# Antibody variants against 2-hydroxy-3-oxopropionate reductase

Target sequence: MIVLPPSPDGGREVTIHGERAGTAYSLFDVMEYLHRAGLPAEDMAVDDPELIEWRGGGPYDWDGSA

Starting Fv, numbered sequentially along each chain: VH: QVQLVQSGAEVKKPGASVKVSCKGSGYTFTDSYIHWVRQAPGQRLEWIGEIDVSDGYTLYNQKFKGRVTLTVDISASTAYMELSSLRSEDTAVYYCARLPSGSRSRYLDIWGQGTLVTVSS VL: DVVMTQSPLSLPVTPGEPASISCRSSQSPLSKIISTYLNWYLQKPGQSPQLLIYGVSNRASGVPDRFSGSGSGTDFTLKISRVEAEDVGVYYCMQLSVPQSTFGQGTKVEIK

Co-folded model of the target and the binder:
């Protein structure tokens, strides 16, 4: 999964296997996209770089300051 | 005014099904999730599940999986919860609640008035 | 599944006195998510639940500043600096998570 930098509205584009999954506004939305893709979201570390590539800020930075 | 209005109280026999409606007004219905929560008499709040109004995706509490179905009718701005194979333990007040989409914060800001479902022989 | 544990379950208070309610989540690999999306609700007698605090410490619209939330990791606290008669009811902490969201057991606040 790739999570792009926040846009001006605070949303981050999410892709899974090169396909757009949707726009995330929080970690909850990212976990929803993982779950919808059939991944066991409850067992995943959101900071694991093998599972999620965060671009333009980490998993805890959603205000666009990073 | 943003509000959720639920269908009226229901009395059911064991083994029957119930379908509770939750009509949203005063906001863009598709810009939300609808969560369902129940409360048996004198008991705590218990989360049942959620539905993304925009596309119908659902998450269920495993306790209810196989017996609960959440749906939406976008044209009617109405969410539904159907609970099948009713037991006496399912007697509770059932609430719907809104979770606004597109926010960095996640919370249930508007709640329906509740629907009493009584399951008795 | 994440379990939310509240303490105390019953809290008799004198009006004008402070009150404090604890909420603890079970150990979970999603602990940072829980501390981000931990909310508090009040259910007054005969009413639907209402949002008090969201995101651990943010007061919902119209909530008096005598209510405050704090905490991190697995330990969270709701404080009422001076309890008023209108504050009676059952207080619930709630975590929003995937695949399931959960409530605490509730803390019944009553005037003694």
């Amino acid at each position: 999964m790739i999570v792009l930098p926040p846009s001006p509205d605070g949303g981050r584009e999410v892709t899974i296997h090169g396909e757009r999954a949707g726009t995330a506004y929080s970690l909850f939305d990212v976990m929803e996209y993982l779950h919808r893709a059939g991944l066991p979201a409850e067992d995943m570390a959101v900071d694991d770089p093998e599972l999620i590539e965060w671009r333009g800020g980490g998993p805890y930075d959603w205000d666009g300051s990073a | 005014q943003v509000q959720l209005v639920q269908s009226g109280a229901e009395v059911k026999k064991p083994g029957a099904s119930v379908k509770v409606s939750c009509k949203g007004s005063g906001y863009t219905f598709t810009d939300s999730y609808i969560h369902w929560v129940r409360q048996a008499p004198g008991q705590r709040l218990e989360w049942i599940g959620e539905i993304d109004v925009s596309d119908g995706y659902t998450l269920y509490n495993q306790k209810f999986k196989g017996r609960v179905t959440l749906t939406v009718d976008i044209s009617a701005s109405t969410a539904y919860m159907e609970l099948s194979s009713l037991r006496s333990e399912d007697t509770a007040v059932y609430y719907c609640a809104r979770l606004p989409s597109g926010s960095r914060s996640r919370y249930l800001d508007i709640w329906g008035q509740g629907t009493l479902v009584t399951v008795s022989s | 599944d994440v379990v939310m544990t509240q303490s105390p379950l019953s809290l008799p208070v004198t009006p004008g006195e402070p009150a404090s309610i604890s909420c603890r989540s079970s150990q979970s690999p999603l602990s940072k998510i829980i501390s981000t999306y931990l909310n508090w609700y009040l259910q007054k007698p005969g009413q639907s639940p209402q949002l008090l605090i969201y995101g651990v410490s943010n007061r919902a619209s119209g909530v008096p500043d005598r209510f405050s939330g704090s905490g991190s990791g697995t330990d969270f606290t709701l404080k009422i600096s001076r309890v008023e008669a209108e504050d009676v009811g059952v207080y619930y902490c709630m975590q929003l998570s995937v695949p399931q969201s959960t409530f605490g057991q509730g803390t019944k606040v009553e005037i003694k």

All structures and binding effects here are computed predictions, not measurements.

## Step 1: heavy-chain aspartate 52 to threonine and serine 103 to phenylalanine

Asp52 in CDR-H2 forms a salt bridge with target Arg36, while Ser103 in CDR-H3 grazes target Tyr25 and Ser26. In silico, affinity is on par with the starting design, which remains the incumbent. The pose shifts, Thr52 makes no lasting contact, and Phe103 only brushes Tyr25. The contacts do not explain why losing the bridge is tolerated.

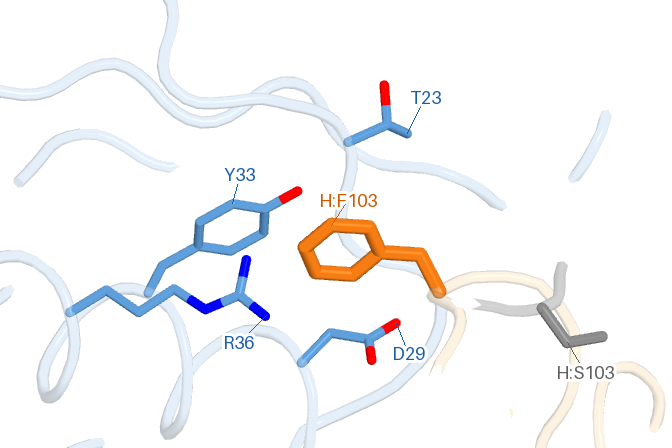
Heavy-chain serine 103 to phenylalanine, with the old binder overlaid on the new pose, the old side chain gray, the new orange, and target Thr23, Asp29, Tyr33 and Arg36 blue. Each close-up shows one of several predicted models, with close polar atoms joined by dashes; the text goes by what most predictions agree on, which may be fewer bonds.

## Step 2: heavy-chain glutamate 50 to arginine

Glu50 in CDR-H2 sits near another negative charge, target Glu32. The change increases predicted affinity, and this variant becomes the incumbent. Arg50 forms a salt bridge with Glu32, so the gain likely comes from turning repulsion into attraction.

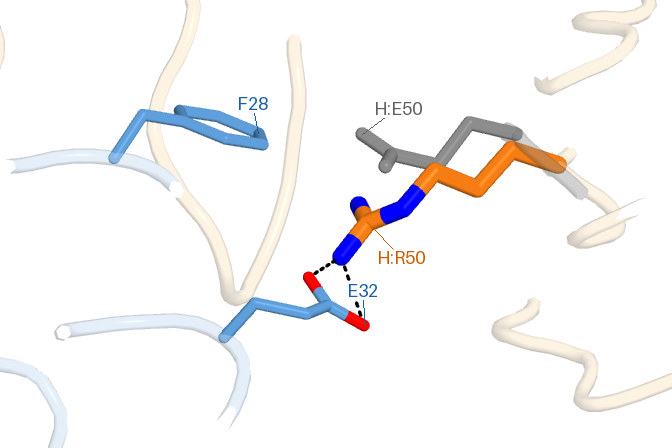
Heavy-chain glutamate 50 to arginine, with target Phe28 and Glu32.

## Step 3: heavy-chain glycine 102 to arginine

Gly102 in CDR-H3 scarcely reaches target Tyr25. In the model, arginine seems to favor complex formation, and it is carried forward. Arg102 lies against Tyr25, hydrogen-bonds to it and forms a salt bridge with target Asp9. Its long, charged side chain probably engages partners that glycine cannot.

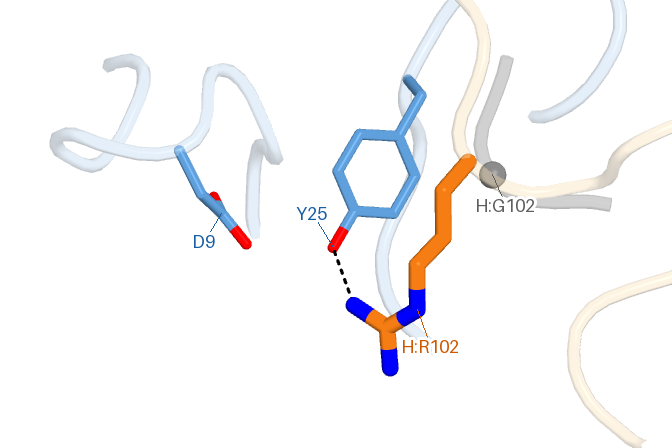
Heavy-chain glycine 102 to arginine, with target Asp9 and Tyr25.

## Step 4: light-chain lysine 32 to asparagine and tyrosine 37 to isoleucine

In CDR-L1, Lys32 pairs with target Asp47 and hydrogen-bonds through its backbone to target Asp43. Tyr37 touches target Ser26 and Phe28 and bonds to the target backbone at Leu27 and Phe28. Computed affinity roughly matches the incumbent's, so neither change is kept. Asn32 disengages, neighboring light-chain contacts lapse, and heavy-chain Arg50 nears the like-charged target Arg36. Ile37 still meets Phe28, but why the losses cost so little is unclear.

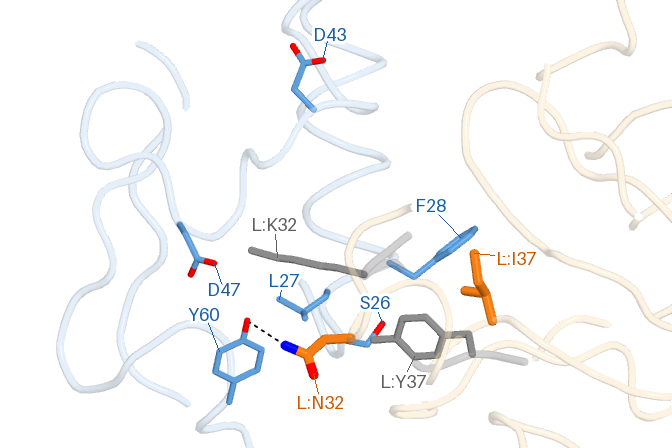
Light-chain lysine 32 to asparagine and tyrosine 37 to isoleucine, with target Ser26, Phe28, Asp43 and Asp47.

## Step 5: heavy-chain arginine 102 to tryptophan

Arg102 engages target Asp9 and Tyr25. The change sharply decreases predicted affinity, and arginine stays. Trp102 only skims Tyr25, and light-chain Ser31 loses its hydrogen bond to target Asp43. Aromatic bulk apparently cannot replace arginine's charge and hydrogen bonding.

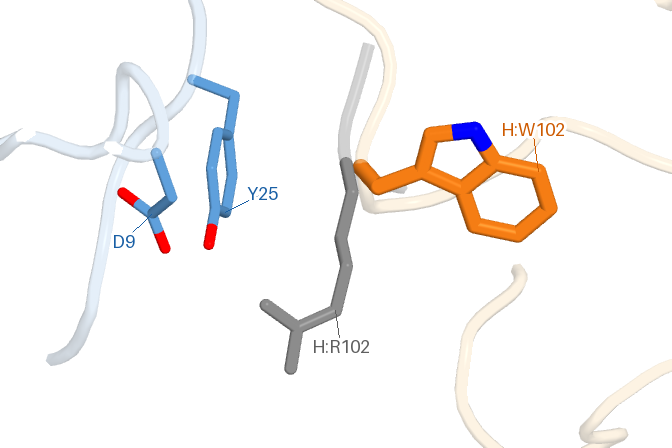
Heavy-chain arginine 102 to tryptophan, with target Asp9 and Tyr25.

## Step 6: heavy-chain arginine 104 to proline

Arg104 in CDR-H3 rests on target Trp62 and hydrogen-bonds to its backbone. Proline seems to leave modelled complex formation unaffected, and the incumbent stands. Pro104 makes only glancing contact with target Tyr25, Ser26 and Trp62, suggesting that arginine's interactions here add little.

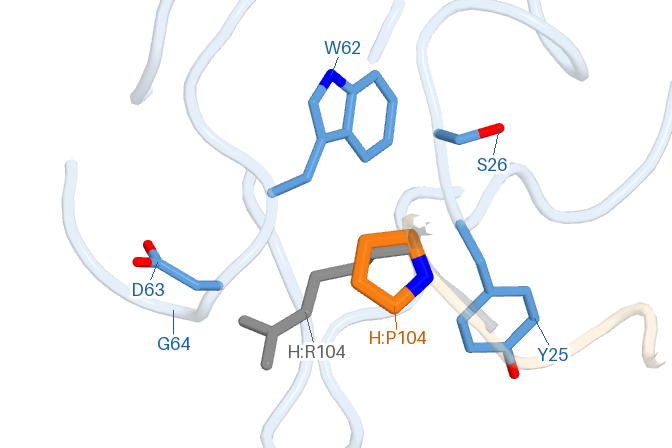
Heavy-chain arginine 104 to proline, with target Tyr25, Ser26 and Trp62.

## Step 7: heavy-chain arginine 106 to glutamine

Arg106 in CDR-H3 leans on target Phe28 and forms a salt bridge with target Asp29. In silico, affinity is level with the incumbent's, and the change is dropped. Gln106 retains the Phe28 contact and hydrogen-bonds to target Ser26, which may offset the lost bridge.

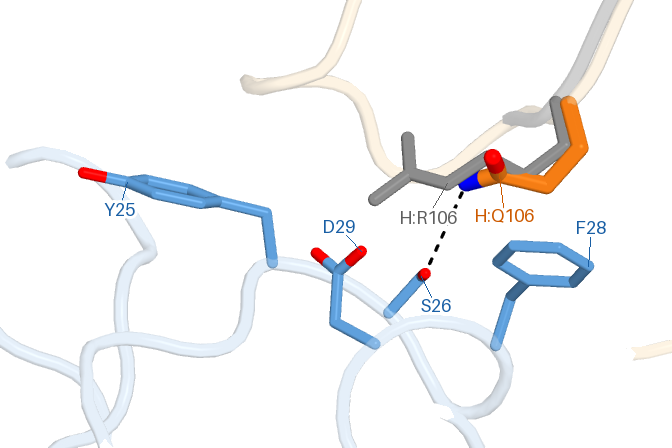
Heavy-chain arginine 106 to glutamine, with target Ser26, Phe28 and Asp29.

## Step 8: heavy-chain arginine 50 to glutamate and arginine 104 to tyrosine

Arg50 pairs with target Glu32, and Arg104 contacts target Trp62. Together the changes decrease predicted affinity and are discarded. Tyr104 lies against target Trp62 and Asp63, while Glu50 again faces Glu32. That repulsion is the likely cause, since step 2 isolates the opposite change.

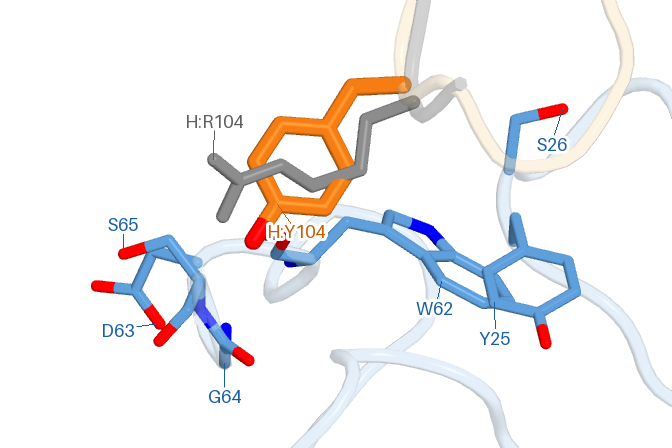
Heavy-chain arginine 104 to tyrosine, with target Trp62 and Asp63.

## Step 9: heavy-chain arginine 106 to lysine and light-chain isoleucine 34 to tyrosine

Arg106 contacts target Phe28 and Asp29, whereas Ile34 in CDR-L1 has no consistent partner. The pair is predicted to favor complex formation, and both changes join the incumbent. Lys106 preserves arginine's contacts. Tyr34 settles against target Phe28 and Met31 and hydrogen-bonds to the backbone of target Ala41. Light-chain Ile33 gains target Asp43 and Val46, and heavy-chain Tyr33 gains target Glu32, while light-chain Pro29 and Leu30 lose contacts. Covering a hydrophobic patch with tyrosine plausibly explains the gain, though neither change is tested alone.

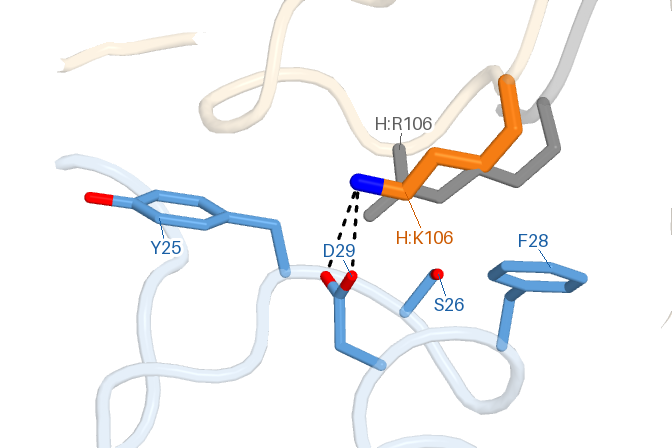
Heavy-chain arginine 106 to lysine, with target Phe28 and Asp29.

## Step 10: heavy-chain serine 101 to isoleucine

Ser101 in CDR-H3 lightly touches target Tyr25 and Asp29. Computed affinity is on par with the incumbent's, so serine stays. Ile101 is equally peripheral, and its added hydrophobic surface probably finds little to cover.

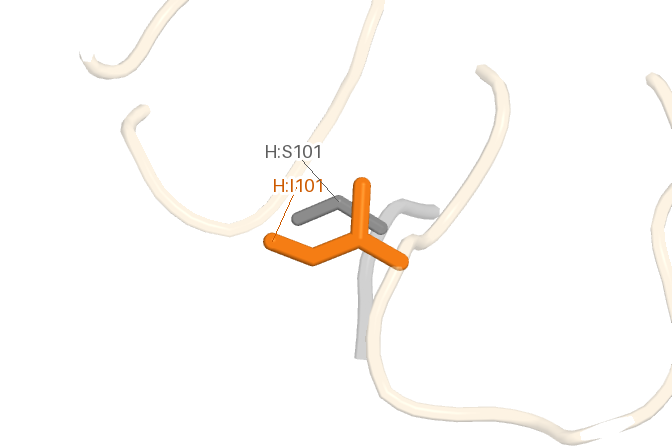
Heavy-chain serine 101 to isoleucine, with no target residue close enough to draw.

## Step 11: heavy-chain serine 103 to tryptophan and light-chain tyrosine 34 to valine

Ser103 grazes target Tyr25, while Tyr34 engages target Phe28, Met31 and Ala41. The changes lower predicted affinity and are not kept. Trp103 remains marginal, Val34 loses all of tyrosine's contacts, and neighboring CDR-L1 contacts partly revert to their earlier pattern. Losing the ring and hydroxyl is the likelier cause, consistent with step 9, although a cost from tryptophan cannot be excluded.

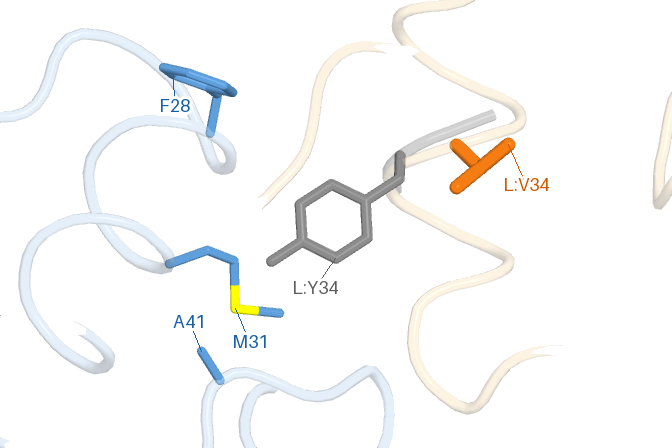
Light-chain tyrosine 34 to valine, with target Phe28, Met31 and Ala41.

## Step 12: heavy-chain tyrosine 107 to proline

Tyr107 in CDR-H3 makes no persistent target contact. Modelled complex formation seems unaffected by the change, and the incumbent holds. Pro107 also stays clear of the target, which probably explains the tolerance.

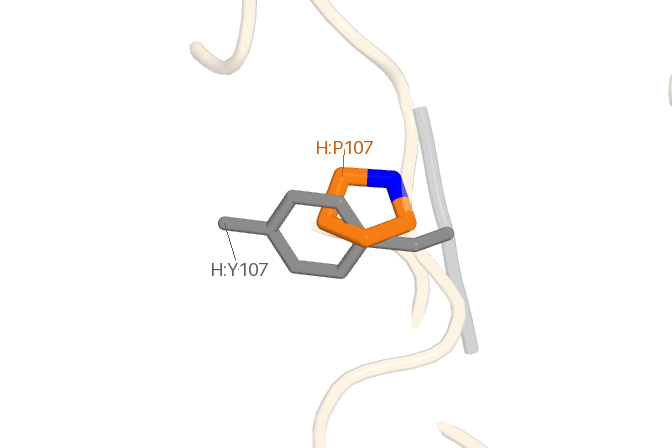
Heavy-chain tyrosine 107 to proline, with no target residue near enough to show.

## Step 13: heavy-chain arginine 104 to serine

Arg104 now simply rests against target Trp62. In silico, the variant's affinity is about the same, and serine is not adopted. Ser104 gives up Trp62 and only brushes target Tyr25 and Ser26, again suggesting a dispensable contact.

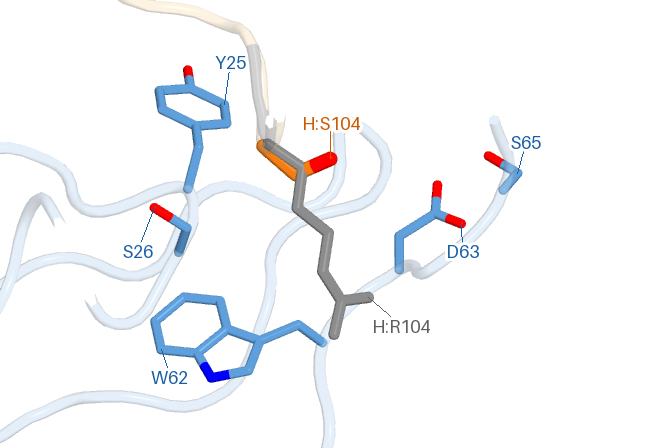
Heavy-chain arginine 104 to serine, with target Tyr25, Ser26 and Trp62.

## Step 14: heavy-chain tyrosine 57 and light-chain tyrosine 37 to phenylalanine

Tyr57 in CDR-H2 lies against target Arg36. Tyr37 contacts target Phe28 and hydrogen-bonds to target Ser26. Removing both hydroxyls leaves predicted affinity essentially unaltered, and the tyrosines stay. The Ser26 bond disappears but both rings keep their partners, so the hydroxyls appear to contribute little.

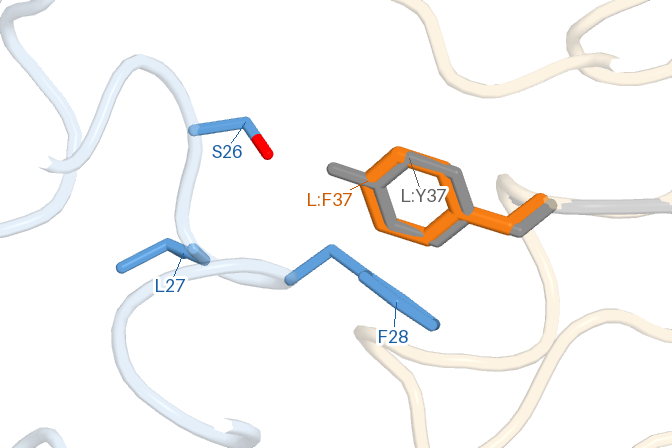
Light-chain tyrosine 37 to phenylalanine, with target Ser26, Leu27 and Phe28.

## Step 15: heavy-chain arginine 104 to proline and light-chain serine 97 to leucine

Arg104 meets target Trp62, and Ser97 in CDR-L3 skims target Phe28. The pair seems to have little effect on computed complex formation and is set aside. Pro104 loses Trp62, while Leu97 still only skims Phe28, so the larger side chain apparently adds no useful packing.

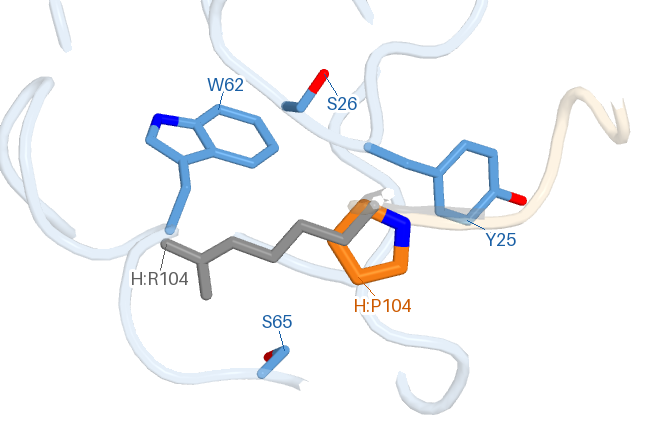
Heavy-chain arginine 104 to proline, with target Tyr25, Ser26, Trp62 and Ser65.

## Step 16: heavy-chain arginine 104 to isoleucine

Arg104 sits against target Trp62. Predicted affinity is comparable to that of the incumbent, which is retained. Ile104 keeps the Trp62 contact, implying that this position needs no charge.

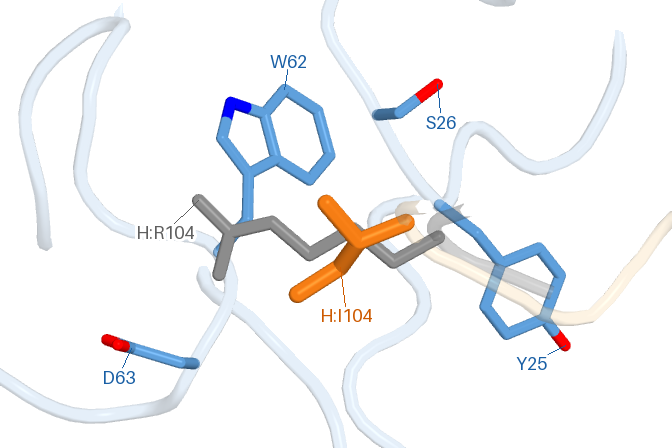
Heavy-chain arginine 104 to isoleucine, with target Tyr25, Ser26, Trp62 and Asp63.

## The resulting design

The best design comes from step 9 and carries heavy-chain Arg50, Arg102 and Lys106 with light-chain Tyr34. Its predicted binding is far better than the starting design's, and its interface is modelled with confidence.

Final sequence: VH: QVQLVQSGAEVKKPGASVKVSCKGSGYTFTDSYIHWVRQAPGQRLEWIGRIDVSDGYTLYNQKFKGRVTLTVDISASTAYMELSSLRSEDTAVYYCARLPSRSRSKYLDIWGQGTLVTVSS VL: DVVMTQSPLSLPVTPGEPASISCRSSQSPLSKIYSTYLNWYLQKPGQSPQLLIYGVSNRASGVPDRFSGSGSGTDFTLKISRVEAEDVGVYYCMQLSVPQSTFGQGTKVEIK

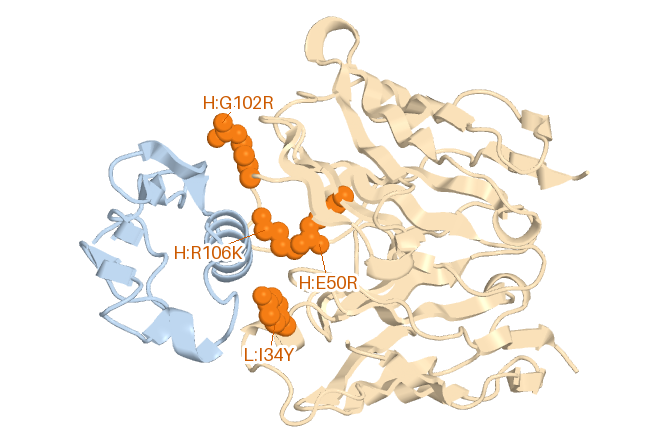
The whole final complex, target pale blue and binder pale orange, with side chains that differ from the start as orange spheres.

## What the predictions favor

The clearest preference is for positive charge opposite target acids: arginine at heavy-chain 50 for Glu32, and at heavy-chain 102 for Asp9 and nearby Tyr25. The target's hydrophobic patch around Phe28 and Met31 is covered by light-chain Ile33, Tyr34, Tyr37, Leu96 and Val98, with tyrosine probably preferable to isoleucine or valine at 34.

Heavy-chain Asp52, Asp55 and Tyr57 surround target Arg36, though the Asp52 bridge may be dispensable. Heavy-chain 106 accepts arginine, lysine or glutamine, all long enough to reach target Phe28. Heavy-chain 101, 104 and 107 tolerate the single changes tried without benefiting. The predictions argue against an acid at heavy-chain 50 and, most strongly, against trading heavy-chain Arg102 for tryptophan's uncharged bulk.